# Substitutions in a minibinder against a bAvd-like domain-containing protein

Target, a bAvd-like domain-containing protein from Candidatus Doudnabacteria: MPITTPPQRNFETLNLPALQKLSSGFKLWNNYLPRIPRLIRYSLGEKISSLFIDILELLLIAGYSDKQNKLPILQKASIKLDLLKYFLQTAFELKAIDNNKLAALAVPLADVGRQLGGWLRDLAKQTPPN

Starting minibinder, 91 residues: HPRPTVLFEFMADIIYAVQEVRRTGDLEGVVRAYARAAREAYSAEDAARIAEMLRRQGDEEFARNVEKLLTGSEEEALGAMRALIRRLSSV

Modelled complex:
């Protein structure tokens, strides 16, 4: 058990896997988007795209921020990820995507959620409530 | 009342099981562990909501496996988890 490994110290170590996974999810979404019914594409579909971009932006900004400034940025990213999950489920309910497409998007987003959750727990230990 | 994202969360949990089978090569160990975890994490109300959403999409088999997993006997739950893992392994 490696107990002498120093904590992560840079953007690339902490954020790159989450950015890569979210980017993969966004690419999958962009493959699906043109085939979604027009009435849904330009409303719910555009909102989903916007949430993907918003989360990517927040992860990038967090990567350039010190530890005290990271926490609120990552909390906001977590909220937007929950909104993204809900709107993807709504797209499924409206038959804009089928269960295979929903499941395919769940793979990268589950990875992002796991990494984001771990980050938030780690930062909460290092950042006192007050 | 089921969380608004309950179907997405359920799908993600099955994907975690698929990933664990791929990592370990231990289908039956994963089936047992993840079926138990799912039955602890999701209520009968959750199961009904998930199954309803899947049935509205015409996916009766998927819906039945969700019900067997979350509200069936332990033996039915293991069979259902195995079927769900198999179904989502190609995703």
């Amino acid at each position: 058990m490696p107990i002498t490994t120093p904590p992560q110290r840079n953007f690339e170590t902490l954020n790159l896997p989450a950015l890569q996974k979210l980017s993969s999810g966004f690419k999958l979404w962009n493959n699906y988007l043109p085939r979604i019914p027009r009435l849904i594409r330009y409303s719910l579909g555009e909102k989903i795209s916007s949430l993907f971009i918003d989360i990517l932006e927040l992860l990038l900004i967090a990567g350039y921020s010190d530890k005290q400034n990271k926490l609120p940025i990552l909390q906001k990213a977590s909220i937007k990820l929950d909104l993204l999950k809900y709107f993807l489920q709504t797209a499924f309910e409206l038959k804009a995507i089928d269960n295979n497409k929903l499941a395919a998007l769940a793979v990268p987003l589950a990875d992002v959620g796991r990494q984001l959750g771990g980050w938030l727990r780690d930062l909460a230990k290092q950042t006192p409530p007050n | 009342h089921p969380r608004p994202t309950v179907l997405f969360e359920f799908m993600a949990d099955i994907i975690y099981a698929v990933q664990e089978v791929r990592r370990t090569g231990d289908l039956e160990g994963v089936v047992r562990a993840y079926a138990r975890a799912a039955r602890e994490a999701y209520s009968a109300e959750d199961a009904a909501r998930i199954a309803e959403m899947l049935r509205r999409q015409g996916d009766e088999e998927f819906a039945r496996n969700v019900e067997k997993l979350l509200t069936g006997s332990e033996e039915e739950a293991l069979g259902a988890m195995r079927a769900l893992i198999r179904r989502l392994s190609s995703v």

The site is a mostly helical face of the target, where nonpolar Phe92, Leu102, Ala103, Ala106, Val107 and Leu109 are accompanied by polar Lys85, Gln89, Glu93, Asn99, Asp111 and Arg114. The binder meets it mainly through helices 1 and 3. All structures and outcomes here come from prediction, and none has been measured.

Each round makes substitutions in the parent, the best binder design so far, and is judged against it.

## Round 1

Ala12Lys + Phe62Leu + Val91Leu is far less likely to bind, by the model. In the parent, Ala12 on helix 1 grazes target Ala106 and Ala110, Phe62 meets target Asn99, and terminal Val91 rests on target Ala103 and Ala104. The variant cannot be placed reliably. A long, charged lysine may fit poorly beside the target's alanines, but its effect is not isolated.

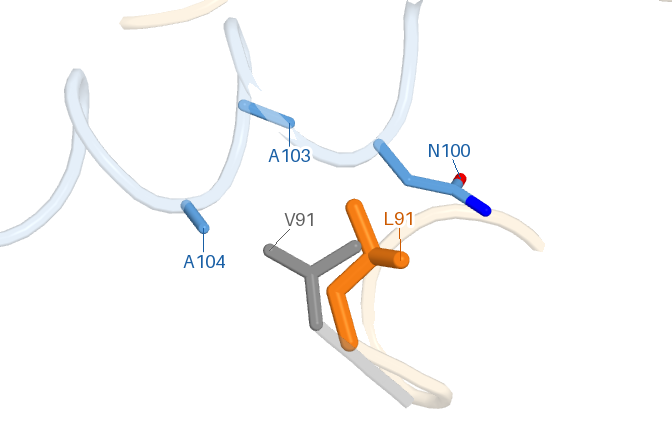
Val91Leu with target Asn100, Ala103 and Ala104, showing the old side chain in gray, the new in orange and target residues in blue. Each close-up shows one of several predicted models, with close polar atoms joined by dashes; the discussion ignores those that don't recur across predictions.

## Round 2

Gln19Val + Arg56Gly ranks lower. On helix 1, the shorter valine loses glutamine's marginal contact with target Val107, Asp111 and Arg114. On helix 3, binder position 56 only brushes target Lys95 before and after. These small contact changes leave the cause unclear.

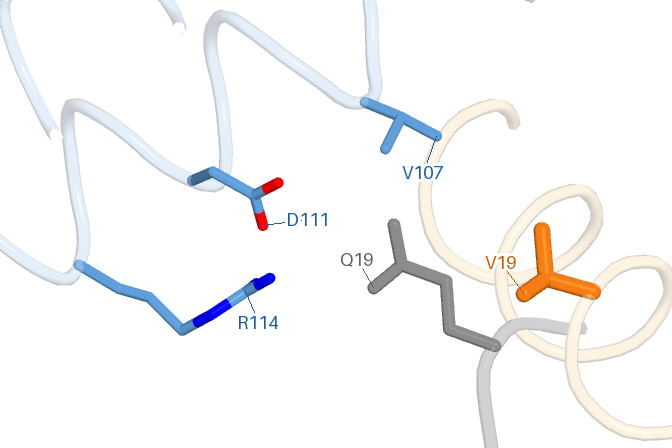
Gln19Val with target Val107, Asp111 and Arg114.

## Round 3

Gln57Phe is predicted to be harmless but no improvement, so the parent stays. This helix 3 glutamine hydrogen-bonds to the backbone of target Phe92 and Glu93. The ring gives up those bonds, keeps contact with target Phe92 and Lys95, and reaches Ile97 and Asp98. Broader packing may offset the lost bonds.

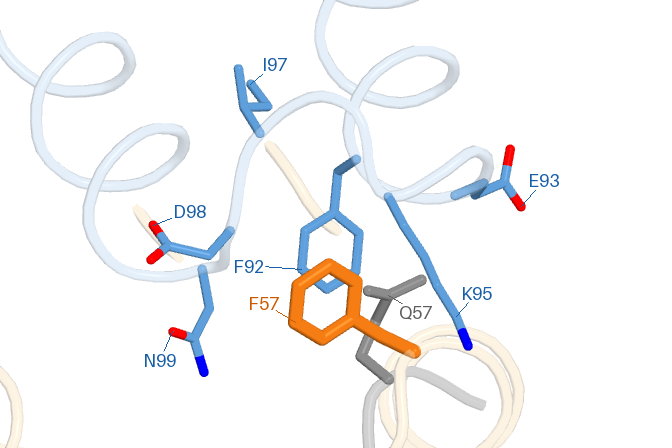
Gln57Phe with target Phe92, Glu93, Lys95, Ile97 and Asp98.

## Round 4

With Phe8Ser + Ala12Val + Arg56Asp, the design is expected to be a far weaker binder. No dependable complex emerges. The parent's Phe8, on helix 1, nestles among target Lys85, Leu88, Leu102, Ala106 and Leu109. A small, polar serine would probably leave that largely hydrophobic pocket empty, though the other substitutions may also contribute.

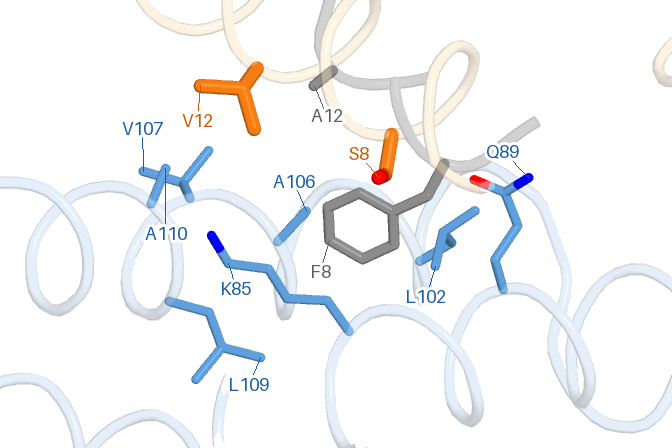
Phe8Ser and Ala12Val with target Lys85, Leu102, Ala106, Leu109 and Ala110.

## Round 5

Met11Ile + Ile15Met + Val91Leu ranks far higher and becomes the parent. On helix 1, Ile11 keeps target Leu102 and Ala103 but releases Asn99, while Met15 reaches target Ala103 as well as Val107. Binder Leu91 trades target Ala104 for Asn100, and binder Tyr16 gains a hydrogen bond to the backbone of target Asp111. The nonpolar side chains plausibly fit better around target Ala103, but none can be credited alone.

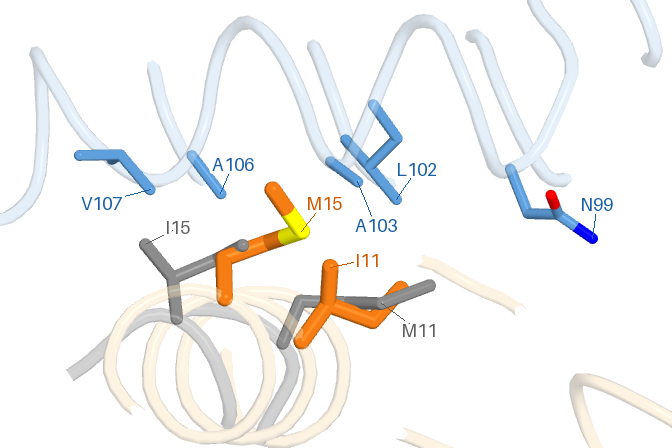
Met11Ile and Ile15Met with target Asn99, Leu102, Ala103 and Val107.

## Round 6

Phe8Trp is expected to reduce affinity sharply. The larger ring keeps the same pocket and adds target Leu105, but the backbone hydrogen bond to target Gln89 disappears, and binder Leu54 leaves target Phe92. The extra bulk seems to shift the binder out of position.

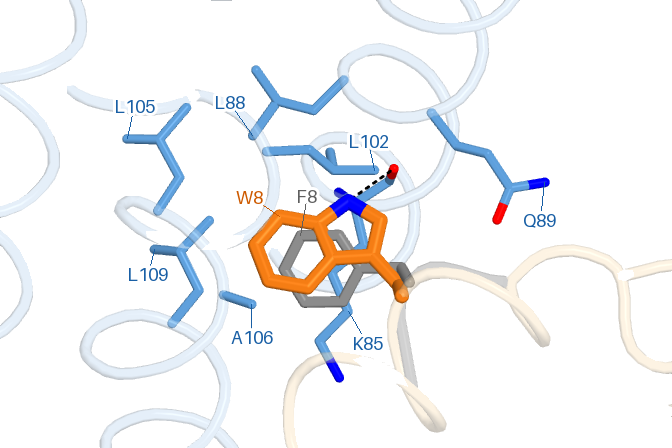
Phe8Trp with target Lys85, Gln89, Leu102, Leu105 and Leu109.

## Round 7

Val6Asp is predicted to be harmful. Both residues, near the start of helix 1, merely skim target Gln89, so the contacts do not explain the loss.

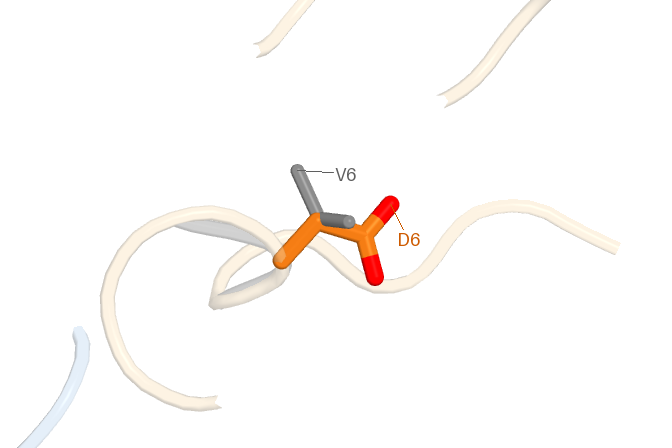
Val6Asp, with no target residue near enough to draw.

## Round 8

Val6Ile + Phe8Tyr + Leu54Glu ranks far lower. Binder Ile6 stays peripheral. Tyr8 hydrogen-bonds to the backbone of target Ala106 but loses target Leu88 and Leu102. On helix 3, Glu54 exchanges packing against target Phe92 for a hydrogen bond to target Asn99. The new polar bonds apparently fail to repay the lost hydrophobic contact.

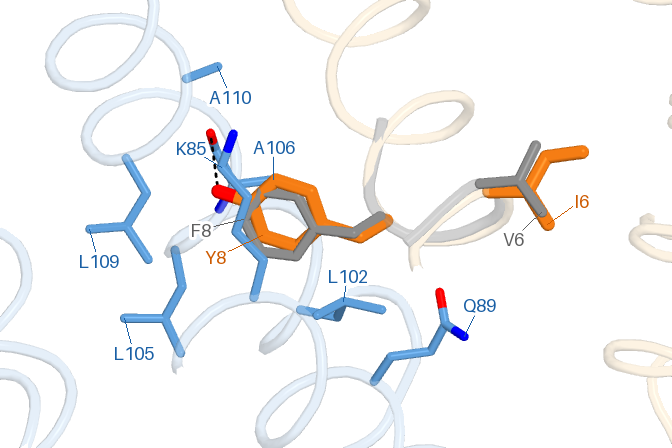
Phe8Tyr and Val6Ile with target Lys85, Gln89, Leu102, Ala106 and Leu109.

## Round 9

Glu9Trp makes the design much less likely to bind, by the model. The helix 1 glutamate forms a salt bridge with target Lys85. Tryptophan lies against target Lys85 and Ala110 but cannot pair charges, and neighboring binder Phe8 loses target Leu88. Both the missing bridge and the disturbed pocket may matter.

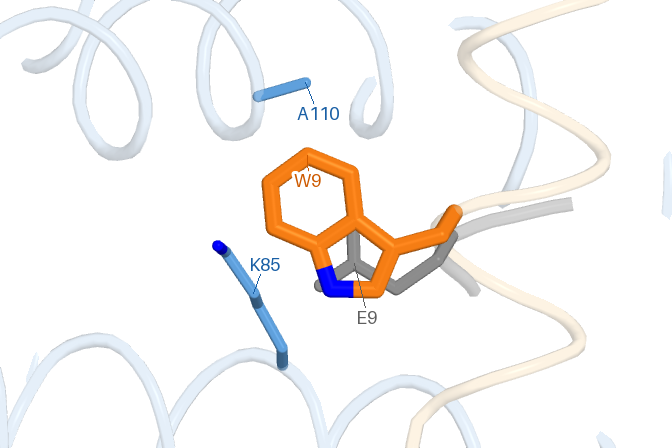
Glu9Trp with target Lys85 and Ala110.

## Round 10

Leu7Gln + Leu54Phe + Asp59Asn is predicted to be very harmful. Binder positions 7 and 54 still touch target Phe92, and loop position 59 still hydrogen-bonds to target Asn99, so the contacts offer no clear explanation. One possibility is that polar glutamine covers the target's aromatic ring less favorably than leucine does.

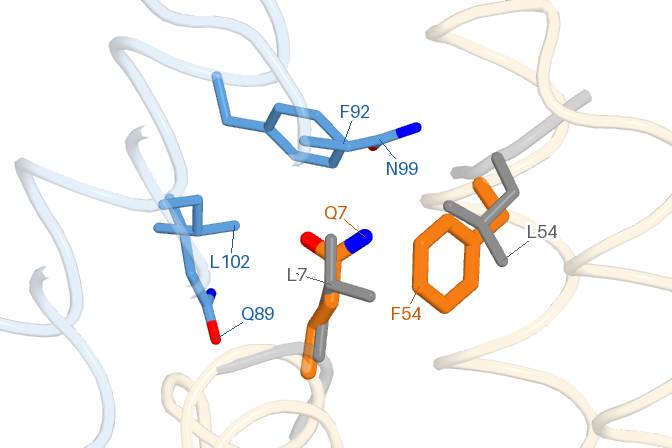
Leu7Gln and Leu54Phe with target Gln89, Phe92, Asn99 and Leu102.

## Round 11

Gln19Arg + Phe62Ile is expected to enhance affinity, and both substitutions are kept. Where Gln19 leans on target Val107, Arg19 forms a salt bridge with target Asp111, although it also approaches the positive target Lys21. On helix 4, Ile62 preserves contact with target Asn99. The bridge is a plausible source of the gain, but the pair is not tested separately.

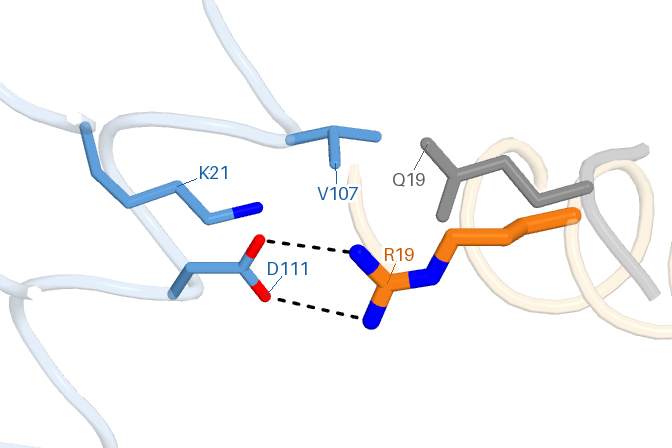
Gln19Arg with target Lys21, Val107 and Asp111.

## Round 12

Gln57Gly is predicted to be helpful and is carried forward. Glycine drops the hydrogen bond to the backbone of target Glu93 and most contact with target Phe92, Glu93 and Lys95. Elsewhere, binder Val6 gains a backbone hydrogen bond to target Gln89, binder Phe8 settles against that same residue, and binder Arg56 meets target Glu93. Binder Arg49 loses its salt bridge to that glutamate, and Ile11 leaves target Leu102. Removing the side chain may let the binder seat itself better overall.

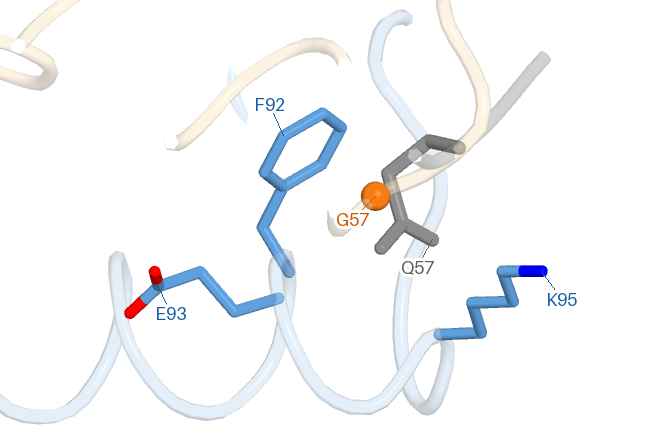
Gln57Gly with target Phe92, Glu93 and Lys95.

## Round 13

Met53His + Gly57His is expected to give a weaker binder. On helix 3, His53 gains a hydrogen bond to target Glu93 but loses target Gln89. His57 contacts target Phe92, Lys95 and Asp98 and bonds to the backbone of Ile97. However, binder Arg56 and Asp59 lose packing against target Glu93 and Asn99, respectively, suggesting that the new contacts come at their neighbors' expense.

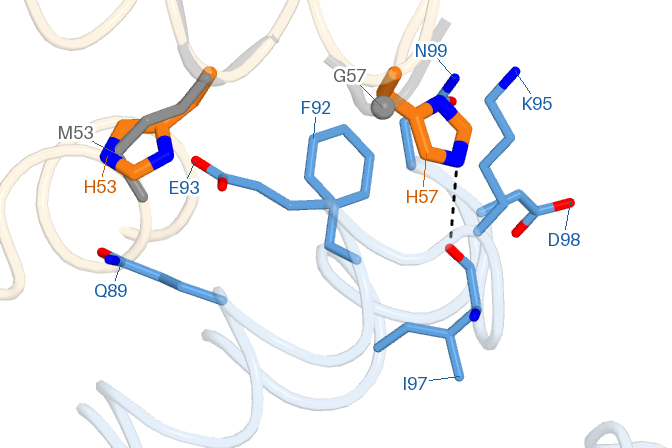
Gly57His and Met53His with target Gln89, Phe92, Glu93, Lys95, Ile97 and Asp98.

## Round 14

Thr5Gln + Gly57Leu ranks far below the parent. In the loop before helix 1, Gln5 keeps target Lys85 and Tyr86 and adds a hydrogen bond to target Asp82, but binder Glu9 now lies near that like charge. Leu57 presses against target Phe92, Glu93 and Lys95, while binder Leu7, Phe8 and Arg56 lose packing against target Leu102, Gln89 and Glu93, respectively. Restoring a side chain at 57 may undo the seating that glycine allows.

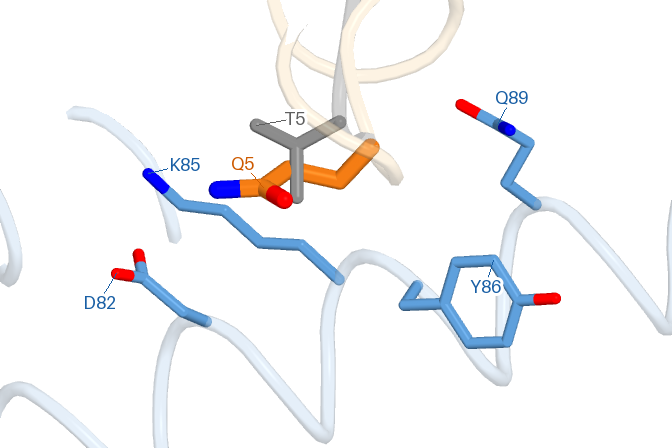
Thr5Gln with target Asp82, Lys85, Tyr86 and Gln89.

## Round 15

For Thr5Tyr + Met53Gln, the expectation is reduced affinity. Tyr5 hydrogen-bonds to target Asp82 but gives up target Tyr86, and Gln53 adds a hydrogen bond to target Glu93. Binder Phe8 no longer rests against target Gln89. Such bonds compete with water and may be worth less than the packing lost.

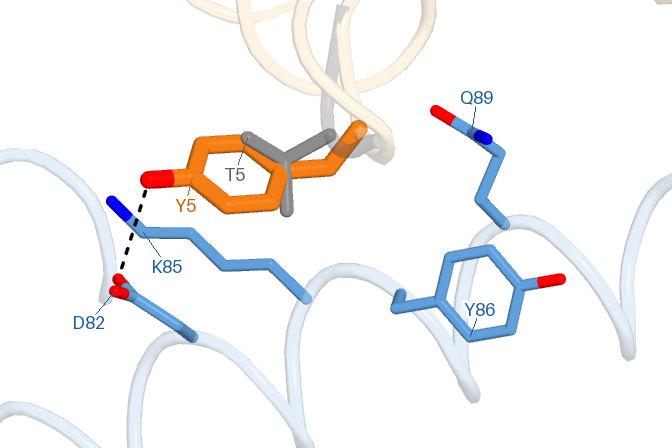
Thr5Tyr with target Asp82, Lys85, Tyr86 and Gln89.

## Round 16

Ala12Leu + Arg56Tyr is far less likely to bind, by the model. Its position on the target becomes uncertain. In the parent, Ala12 sits against target Ala106, where leucine may lack room, and Arg56 makes a salt bridge with target Glu93 that tyrosine cannot form. Either substitution could be responsible.

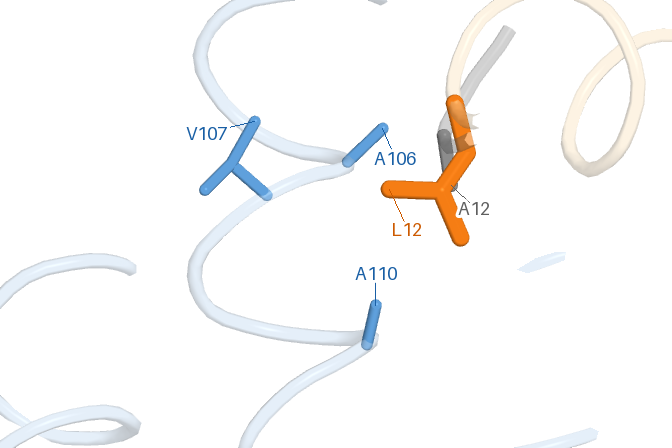
Ala12Leu with target Ala106, Val107 and Ala110.

## The final design

The best design is that of round 12, carrying Met11Ile + Ile15Met + Gln19Arg + Gln57Gly + Phe62Ile + Val91Leu. It ranks far higher than the start, and its interface is predicted with confidence.

Final sequence: HPRPTVLFEFIADIMYAVREVRRTGDLEGVVRAYARAAREAYSAEDAARIAEMLRRGGDEEIARNVEKLLTGSEEEALGAMRALIRRLSSL

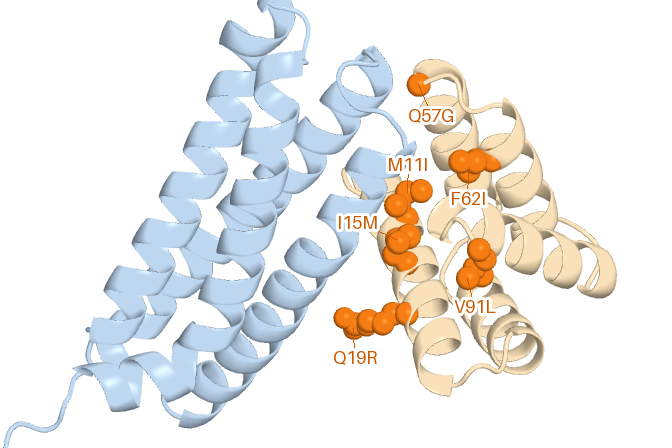
The final complex, with the target pale blue, the binder pale orange and side chains that differ from the start as orange spheres.

## What this target wants

The predictions favor a nonpolar face on binder helix 1: Phe8 in the pocket by target Leu102, Ala106 and Leu109, a small Ala12, and Ile11 and Met15 around target Ala103. Binder Leu7 and Leu54 cover target Phe92, while the binder backbone at positions 4, 6, 7 and 8 hydrogen-bonds to target Gln89.

Around this core they favor complementary charges, with binder Glu9, Arg19 and Arg56 suited to target Lys85, Asp111 and Glu93, respectively. Binder Tyr16 and Asp59 supply hydrogen bonds to target Asp111 and Asn99, and glycine is the preferred residue among those tried at binder position 57.

They disfavor tryptophan at binder positions 8 and 9 and aspartate at 6. Less directly, combined substitutions argue against a polar group at 8 or anything larger than alanine at 12. An added hydrogen bond that sacrifices existing packing is generally a poor trade in these models.